A protein surface built from small hydrophobic side chains and exposed backbone poses a chemical problem: a binder must displace water from the nonpolar groups without leaving the peptide groups between them short of hydrogen bonds. Ferrous iron transport protein A from Myxococcia presented such a site, here approached with a nanobody. All structures and binding effects were computed, and none was measured.

Target sequence: MPSASDSSAPTVALDSLRAGERAVIATVEAEGALAQRLADLGFLPGTPISLLRRAPLGDPISFWLRGCELCLRGREARTVRVLRS

Starting nanobody: EVQLVESGGGLVQAGGSLRLSCAASGFTIRNSFPTWYRQAPGKEREWVAAINAEGSAFYADSVKGRFTISRDNSKNTVYLQMNSLKPEDTAVYYCNVMHYRGVKIVNNYWGQGTQVTVSS

Predicted structure:
């Protein structure tokens, strides 16, 4: 039975990528000020992103997006759903 | 009145090609993020290819080099050219079109699917 659900088929949270992994932003589940900040930074659906590295304790996490290196906290990154290759 | 209709599926021998179409009506595909998914019996649905509003294409590793996604905004249609088909590509293929405002998806439309069967 084909699914007509609103949930995306298999996307993953951005903070689940390994170092060096590339993905494409599918949705942003953040609300309020975080959603606005992610929009201002260019976290738009269809935008390529890659995880560069994690700090030694796993947080914060560096990403490559739109020609820039950006850091997000893990809790912020997990609000971003991506299509992983 | 909003519809996505997939077509172009069928039975093909391994090594063959098919071209899938996803025609939208009742809305425009401009400024959308179309994605093809597939689902084989007993397996989870998986993404296959996606194309953003700017025309950049992205592929799952399993289909890179064999499949090509494209869009024609004037015909309101998304395509998936599938070359060098393998039996493991056998699945129902679904077209998904997402519209967004800022970072949020505001509409998420699915087609009913088209069957692709690749015989050895």
């Amino acid at each position: 039975m084909p699914s007509a659900s609103d949930s995306s088929a298999p996307t993953v949270a951005l903070d689940s990528l390994r170092a060096g992994e590339r993905a494409v932003i599918a949705t942003v589940e953040a609300e309020g000020a975080l959603a606005q900040r992610l929009a201002d930074l260019g976290f738009l659906p269809g935008t390529p992103i890659s995880l560069l590295r994690r700090a030694p304790l796993g947080d914060p996490i560096s990403f490559w997006l739109r020609g820039c290196e950006l850091c997000l906290r893990g809790r912020e990154a997990r609000t971003v759903r991506v299509l992983r290759s | 009145e909003v519809q996505l209709v997939e077509s172009g599926g069928g039975l093909v021998q391994a090594g063959g090609s098919l071209r899938l179409s996803c025609a939208a009506s009742g809305f425009t595909i401009r400024n959308s993020f179309p994605t093809w998914y597939r689902q084989a019996p007993g397996k989870e649905r998986e993404w296959v290819a996606a194309i953003n509003a700017e025309g950049s294409a992205f592929y799952a590793d399993s289909v890179k080099g064999r499949f090509t996604i494209s869009r024609d905004n004037s015909k309101n249609t998304v395509y998936l050219q599938m070359n060098s088909l393998k039996p493991e590509d056998t699945a129902v293929y679904y077209c998904n079109v997402m519209h967004y405002r800022g970072v949020k998806i505001v509409n998420n439309y699915w087609g009913q699917g088209t069957q692709v069967t690749v015989s050895s």

Numbering ran sequentially along each chain, without an antibody scheme, and residues below are the nanobody's unless assigned to the target. Initially, F33 in CDR1 lay against target V24, G46 and L83. In CDR2, N52 hydrogen-bonded to the backbone of target G46, and F58 covered target V24 and P48. CDR3 reached target T27 to A30, A39 and P45, while framework residues met both ends of the target chain. Each step modified the working design, the best found up to then, and was judged against it.

The first replacement, F33→D, was predicted to impair binding. The phenyl ring had rested on target V24, G46 and L83, whereas the aspartate variant could not be placed reliably on the target. A short, charged side chain was probably ill suited to covering this nonpolar patch.

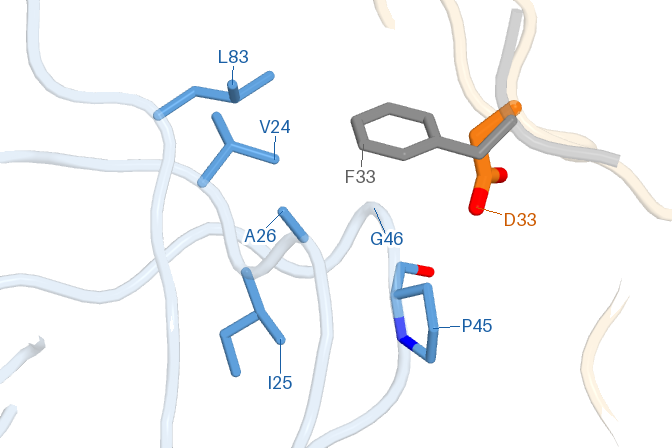
F33→D overlaid on the earlier pose near target V24, G46 and L83, with the old side chain gray, the new one orange and target residues blue. The close-ups each come from a single predicted structure, whose polar contacts are dashed; only those that persist from model to model count as bonds in the text.

Y100→F + I105→T, both in CDR3, left predicted affinity about the same and was not adopted. F100 kept the tyrosine's contact with target P45 and added target T27, but T105 only grazed T27, against which isoleucine had packed. A gain and a loss may have cancelled, or neither may have mattered much.

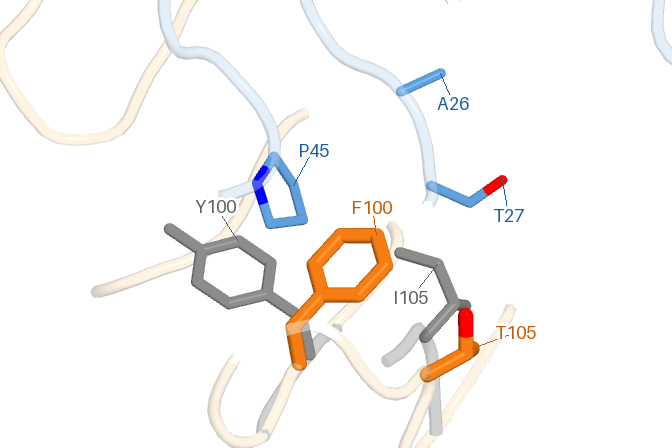
Y100→F + I105→T beside target A26, T27 and P45.

F33→V + N52→P gave a far poorer predicted binder, with no dependable model of the complex. Valine offered less surface to target V24 and L83, and proline lacked the amide with which asparagine could bond to the backbone of target G46. Either loss, or a distortion of CDR2, could have been responsible.

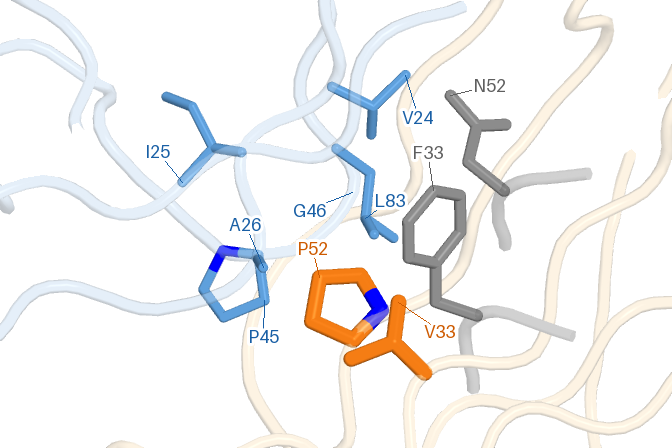
F33→V + N52→P near target V24, G46 and L83.

With F58→D + K104→Y, predicted affinity was much lower. F58 had covered target V24 and P48, and K104 in CDR3 had hydrogen-bonded to the backbone of target E29 and A30. The variant's binding geometry was uncertain, and the cost of putting a charge on a nonpolar patch could not be separated from that of losing the lysine.

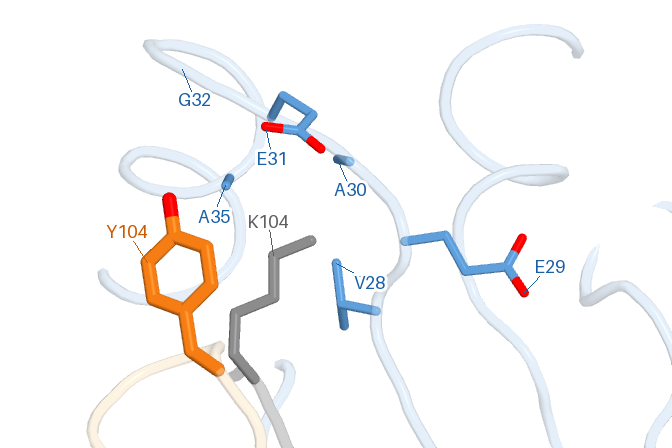
K104→Y overlaid on the earlier pose beside target E29 and A30.

Y59→D + I105→V was expected to enhance affinity, and the pair entered the working design. Position 59 in CDR2 only brushed target S85 before and after, while valine sat on target T27 as isoleucine had. These contacts did not explain the gain, and neither replacement could be credited alone.

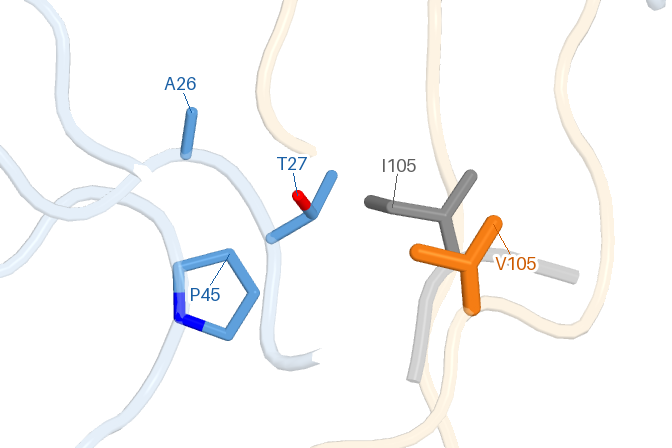
I105→V beside target A26, T27 and P45.

The next step, F58→Y + D59→P, lowered predicted affinity. Tyrosine still lay on target V24 and P48, but proline made no lasting target contact. Elsewhere, F33 gained target A26 and framework Y37 lost target A9. The added hydroxyl or the constrained backbone may have altered how the nanobody sat.

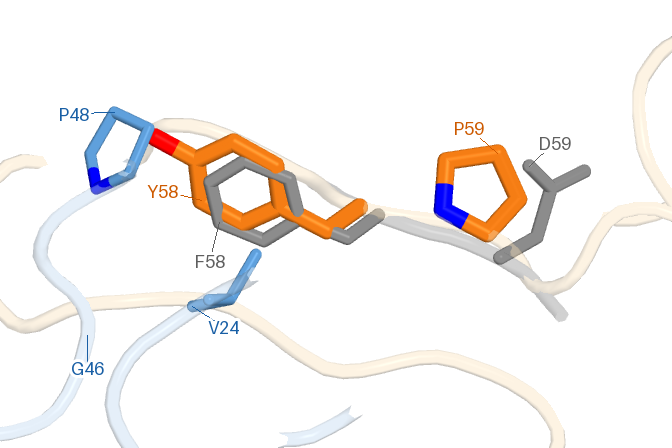
F58→Y + D59→P near target V24, G46 and P48.

A50→P + V103→A was predicted to impair binding severely. A50 in CDR2 had scarcely reached target L83, whereas V103 in CDR3 had nestled against target V28 and A39. No convincing complex emerged for the variant. Proline may have disturbed the strand leading into CDR2, and alanine may have left a hydrophobic recess underfilled.

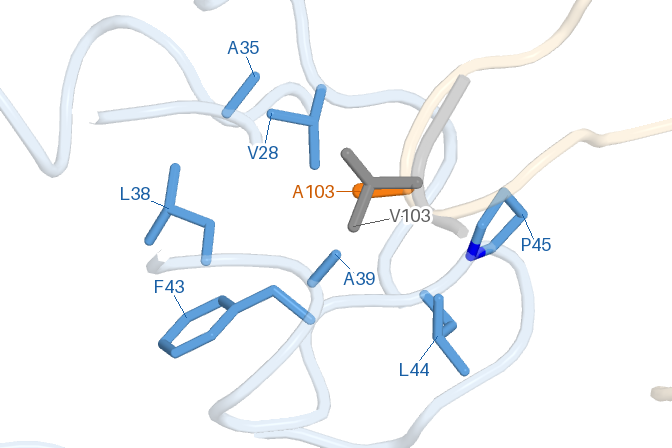
V103→A among target V28, A35, A39 and L44.

F58→I + V103→P was expected to reduce affinity greatly. The step altered two nonpolar contacts, one with target V24 and P48 and the other with target V28 and A39, and left the bound arrangement unresolved. Both new residues were also nonpolar, which suggested that shape or backbone freedom mattered as well as hydrophobicity.

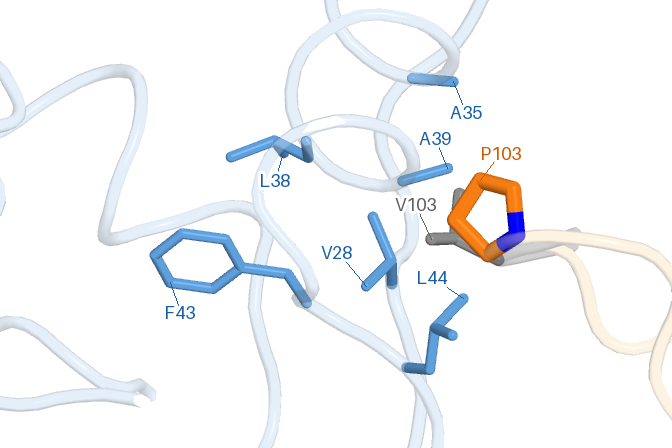
V103→P among target V28, A39 and F43.

V103→I produced a better predicted binder and was carried forward. Isoleucine preserved the valine's contacts with target V28 and A39 and extended to target A35 and L44. Its extra carbon apparently filled more of the recess between the target's strand and helix, while keeping the β-branched shape of valine.

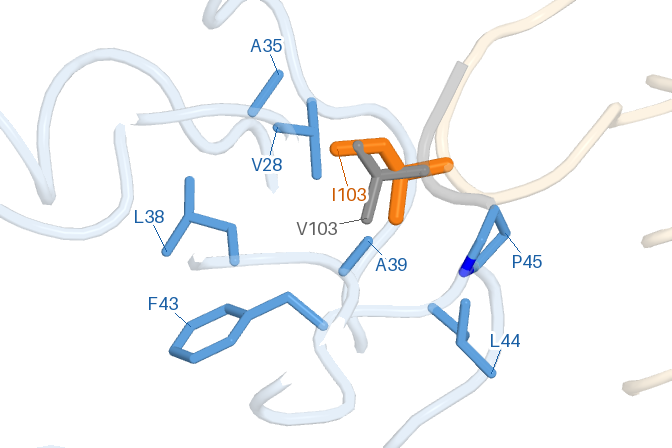
V103→I among target V28, A35, A39 and L44.

After T35→M in CDR1, predicted affinity was lower. Methionine pressed against target L83, which threonine had only skimmed, and framework R45 picked up target P2. However, framework W47 lost its hydrogen bond to the backbone of target R84. The added bulk may have bought packing at the expense of a more useful polar contact.

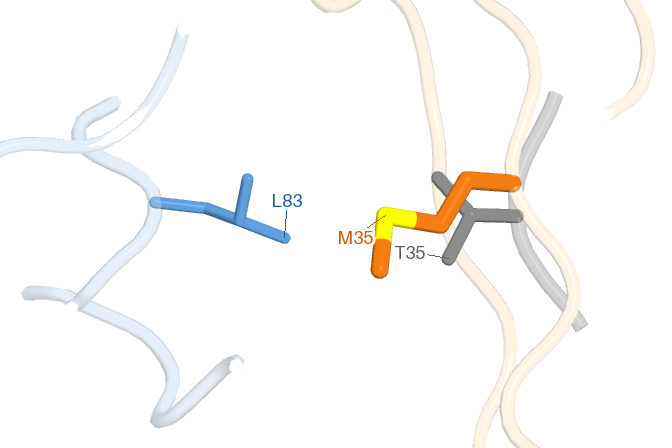
T35→M beside target L83.

F58→N made a poorer predicted binder. Asparagine kept target V24 and bonded to the backbone of target G46, but gave up target P48, and the nanobody shifted. N52 moved its hydrogen bond from target G46 to P45, F33 exchanged target V24 for A26, and W47 came against target V24. The new contacts seemingly did not compensate for the missing ring.

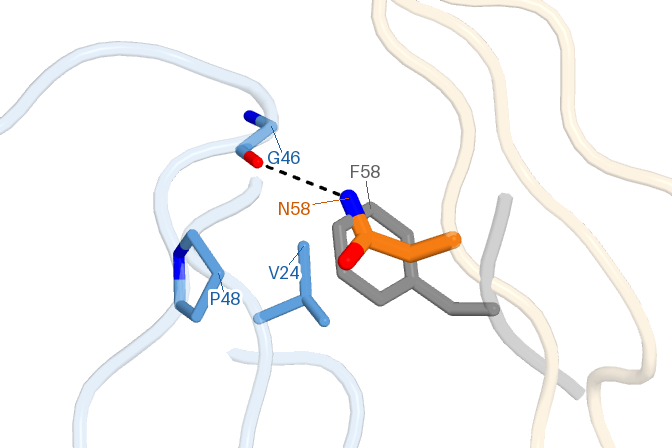
F58→N near target V24, G46 and P48.

Y100→Q was expected to reduce affinity. Both side chains lay against target P45, so no lost partner accounted for the result. An aromatic face often stacks well on a proline ring, and a flexible, polar glutamine may have made a less favorable version of the same contact.

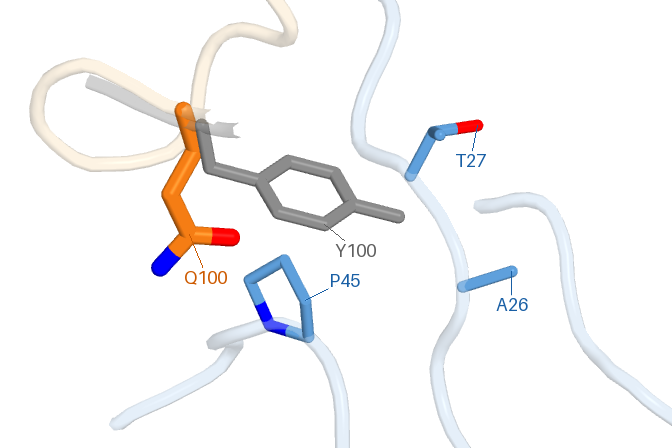
Y100→Q beside target A26, T27 and P45.

With T35→P, predicted affinity fell steeply. Position 35 remained marginal to target L83, but W47 lost its bond to target R84, and M98 in CDR3 came off target T27. This was not offset by a new bond from Y37 to the backbone of target P10, or by packing of I103 on target P45 and W110 on target P10. Proline, lacking a backbone NH, plausibly distorted the strand supporting this face.

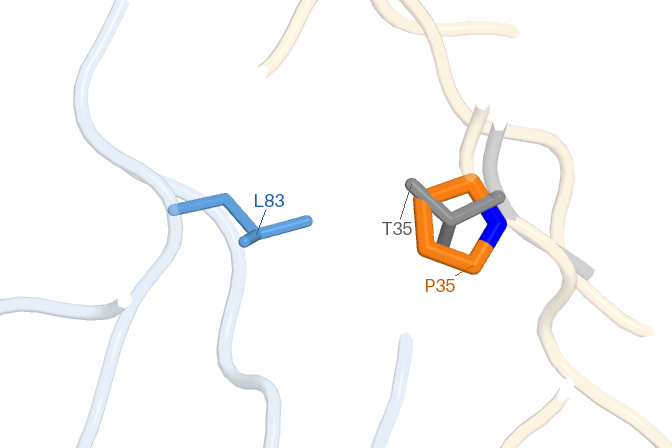
T35→P beside target L83.

I103→F was predicted to impair binding. The ring retained target A35 and A39 on the helix but lost target V28 and L44, while F33 gained target A26. Phenylalanine was probably too large or too flat to settle where isoleucine had, so the benefit of added size appeared to have a limit.

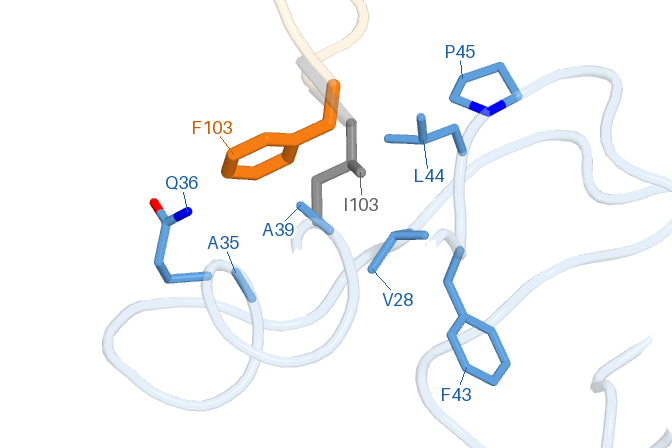
I103→F among target V28, A35, A39 and L44.

N52→Y + M98→L yielded a much poorer predicted binder that could not be positioned with confidence. N52 had bonded to the backbone of target G46, and M98 had leaned on target T27. Tyrosine may have been too bulky so close to the target backbone, although the branching of leucine could also have contributed.

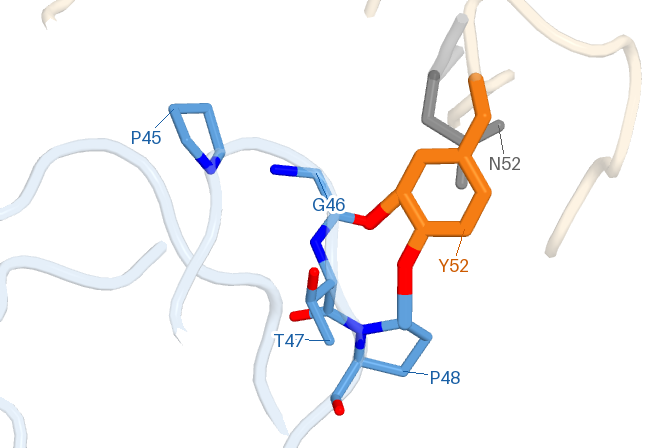
N52→Y near target P45, G46, T47 and P48.

For A50→T + Y100→D, predicted affinity was far lower, and no trustworthy complex was obtained. Threonine added bulk where alanine had just reached target L83, and aspartate put a charge in place of the ring on target P45. The result was consistent with an aromatic preference at position 100 but did not isolate it.

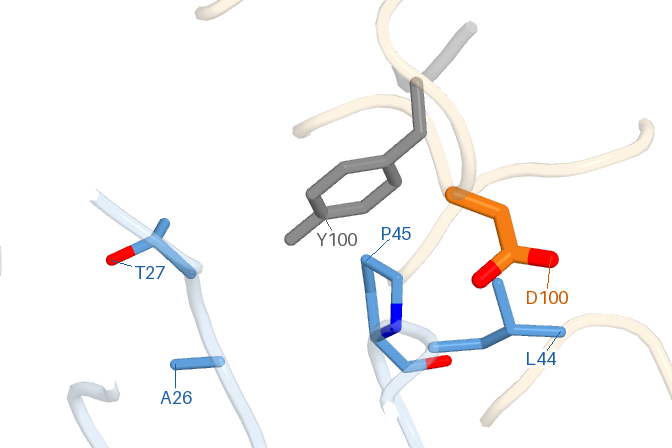
Y100→D overlaid on the earlier pose near target T27 and P45.

V106→T in CDR3 was predicted to improve binding and joined the working design. Neither residue held a persistent contact with the target. Nearby, M98 gained target P45 and I103 lost target L44. An indirect effect on the loop's conformation was possible, but the contacts offered no clear explanation.

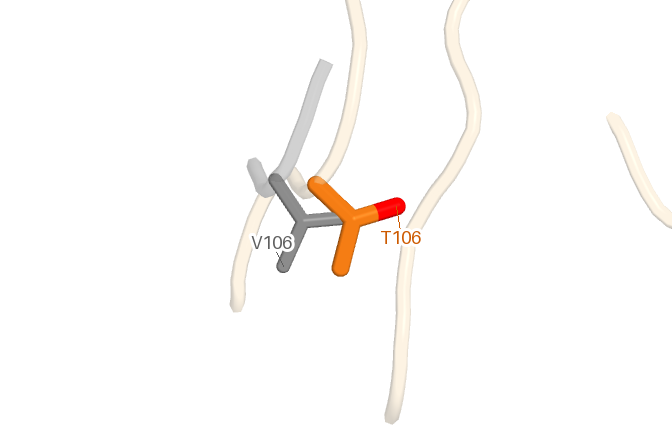
V106→T, with no target residue near enough to be drawn.

The best design overall combined Y59→D + V103→I + I105→V + V106→T. It was a far better predicted binder than the starting nanobody, and its interface was modelled with confidence.

Final nanobody: EVQLVESGGGLVQAGGSLRLSCAASGFTIRNSFPTWYRQAPGKEREWVAAINAEGSAFDADSVKGRFTISRDNSKNTVYLQMNSLKPEDTAVYYCNVMHYRGIKVTNNYWGQGTQVTVSS

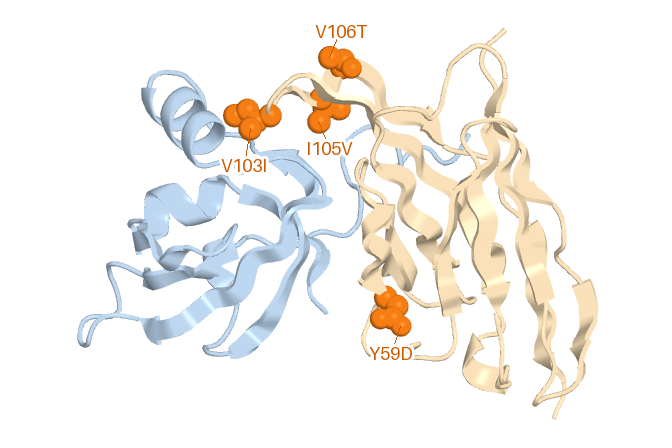
The final complex, with the target pale blue, the nanobody pale orange and side chains differing from the start as orange spheres.

Taken together, the predictions favored aromatic rings over the target's exposed nonpolar surface: F33 on target V24, P45, G46 and L83, F58 on target V24 and P48, and Y100, or possibly phenylalanine, on target P45. At position 103 they favored a branched aliphatic side chain for the recess lined by target V28, A35, A39 and F43, with isoleucine preferred to both valine and phenylalanine. M98 and V105 covered target T27. Around this packing, the final model held hydrogen bonds from N52, W47 and D61 to the backbone of target G46, R84 and S85, respectively, although none of these three nanobody residues was replaced on its own. Threonine at 106, and D59 together with V105, were favored for reasons that remained unclear.

The predictions disfavored exchanging the rings at 33, 58 and 100 for smaller polar or charged side chains, and introducing methionine at 35 or an aromatic ring at 103. Every variant with a new proline was also a poorer predicted binder, although only at position 35 was that effect isolated.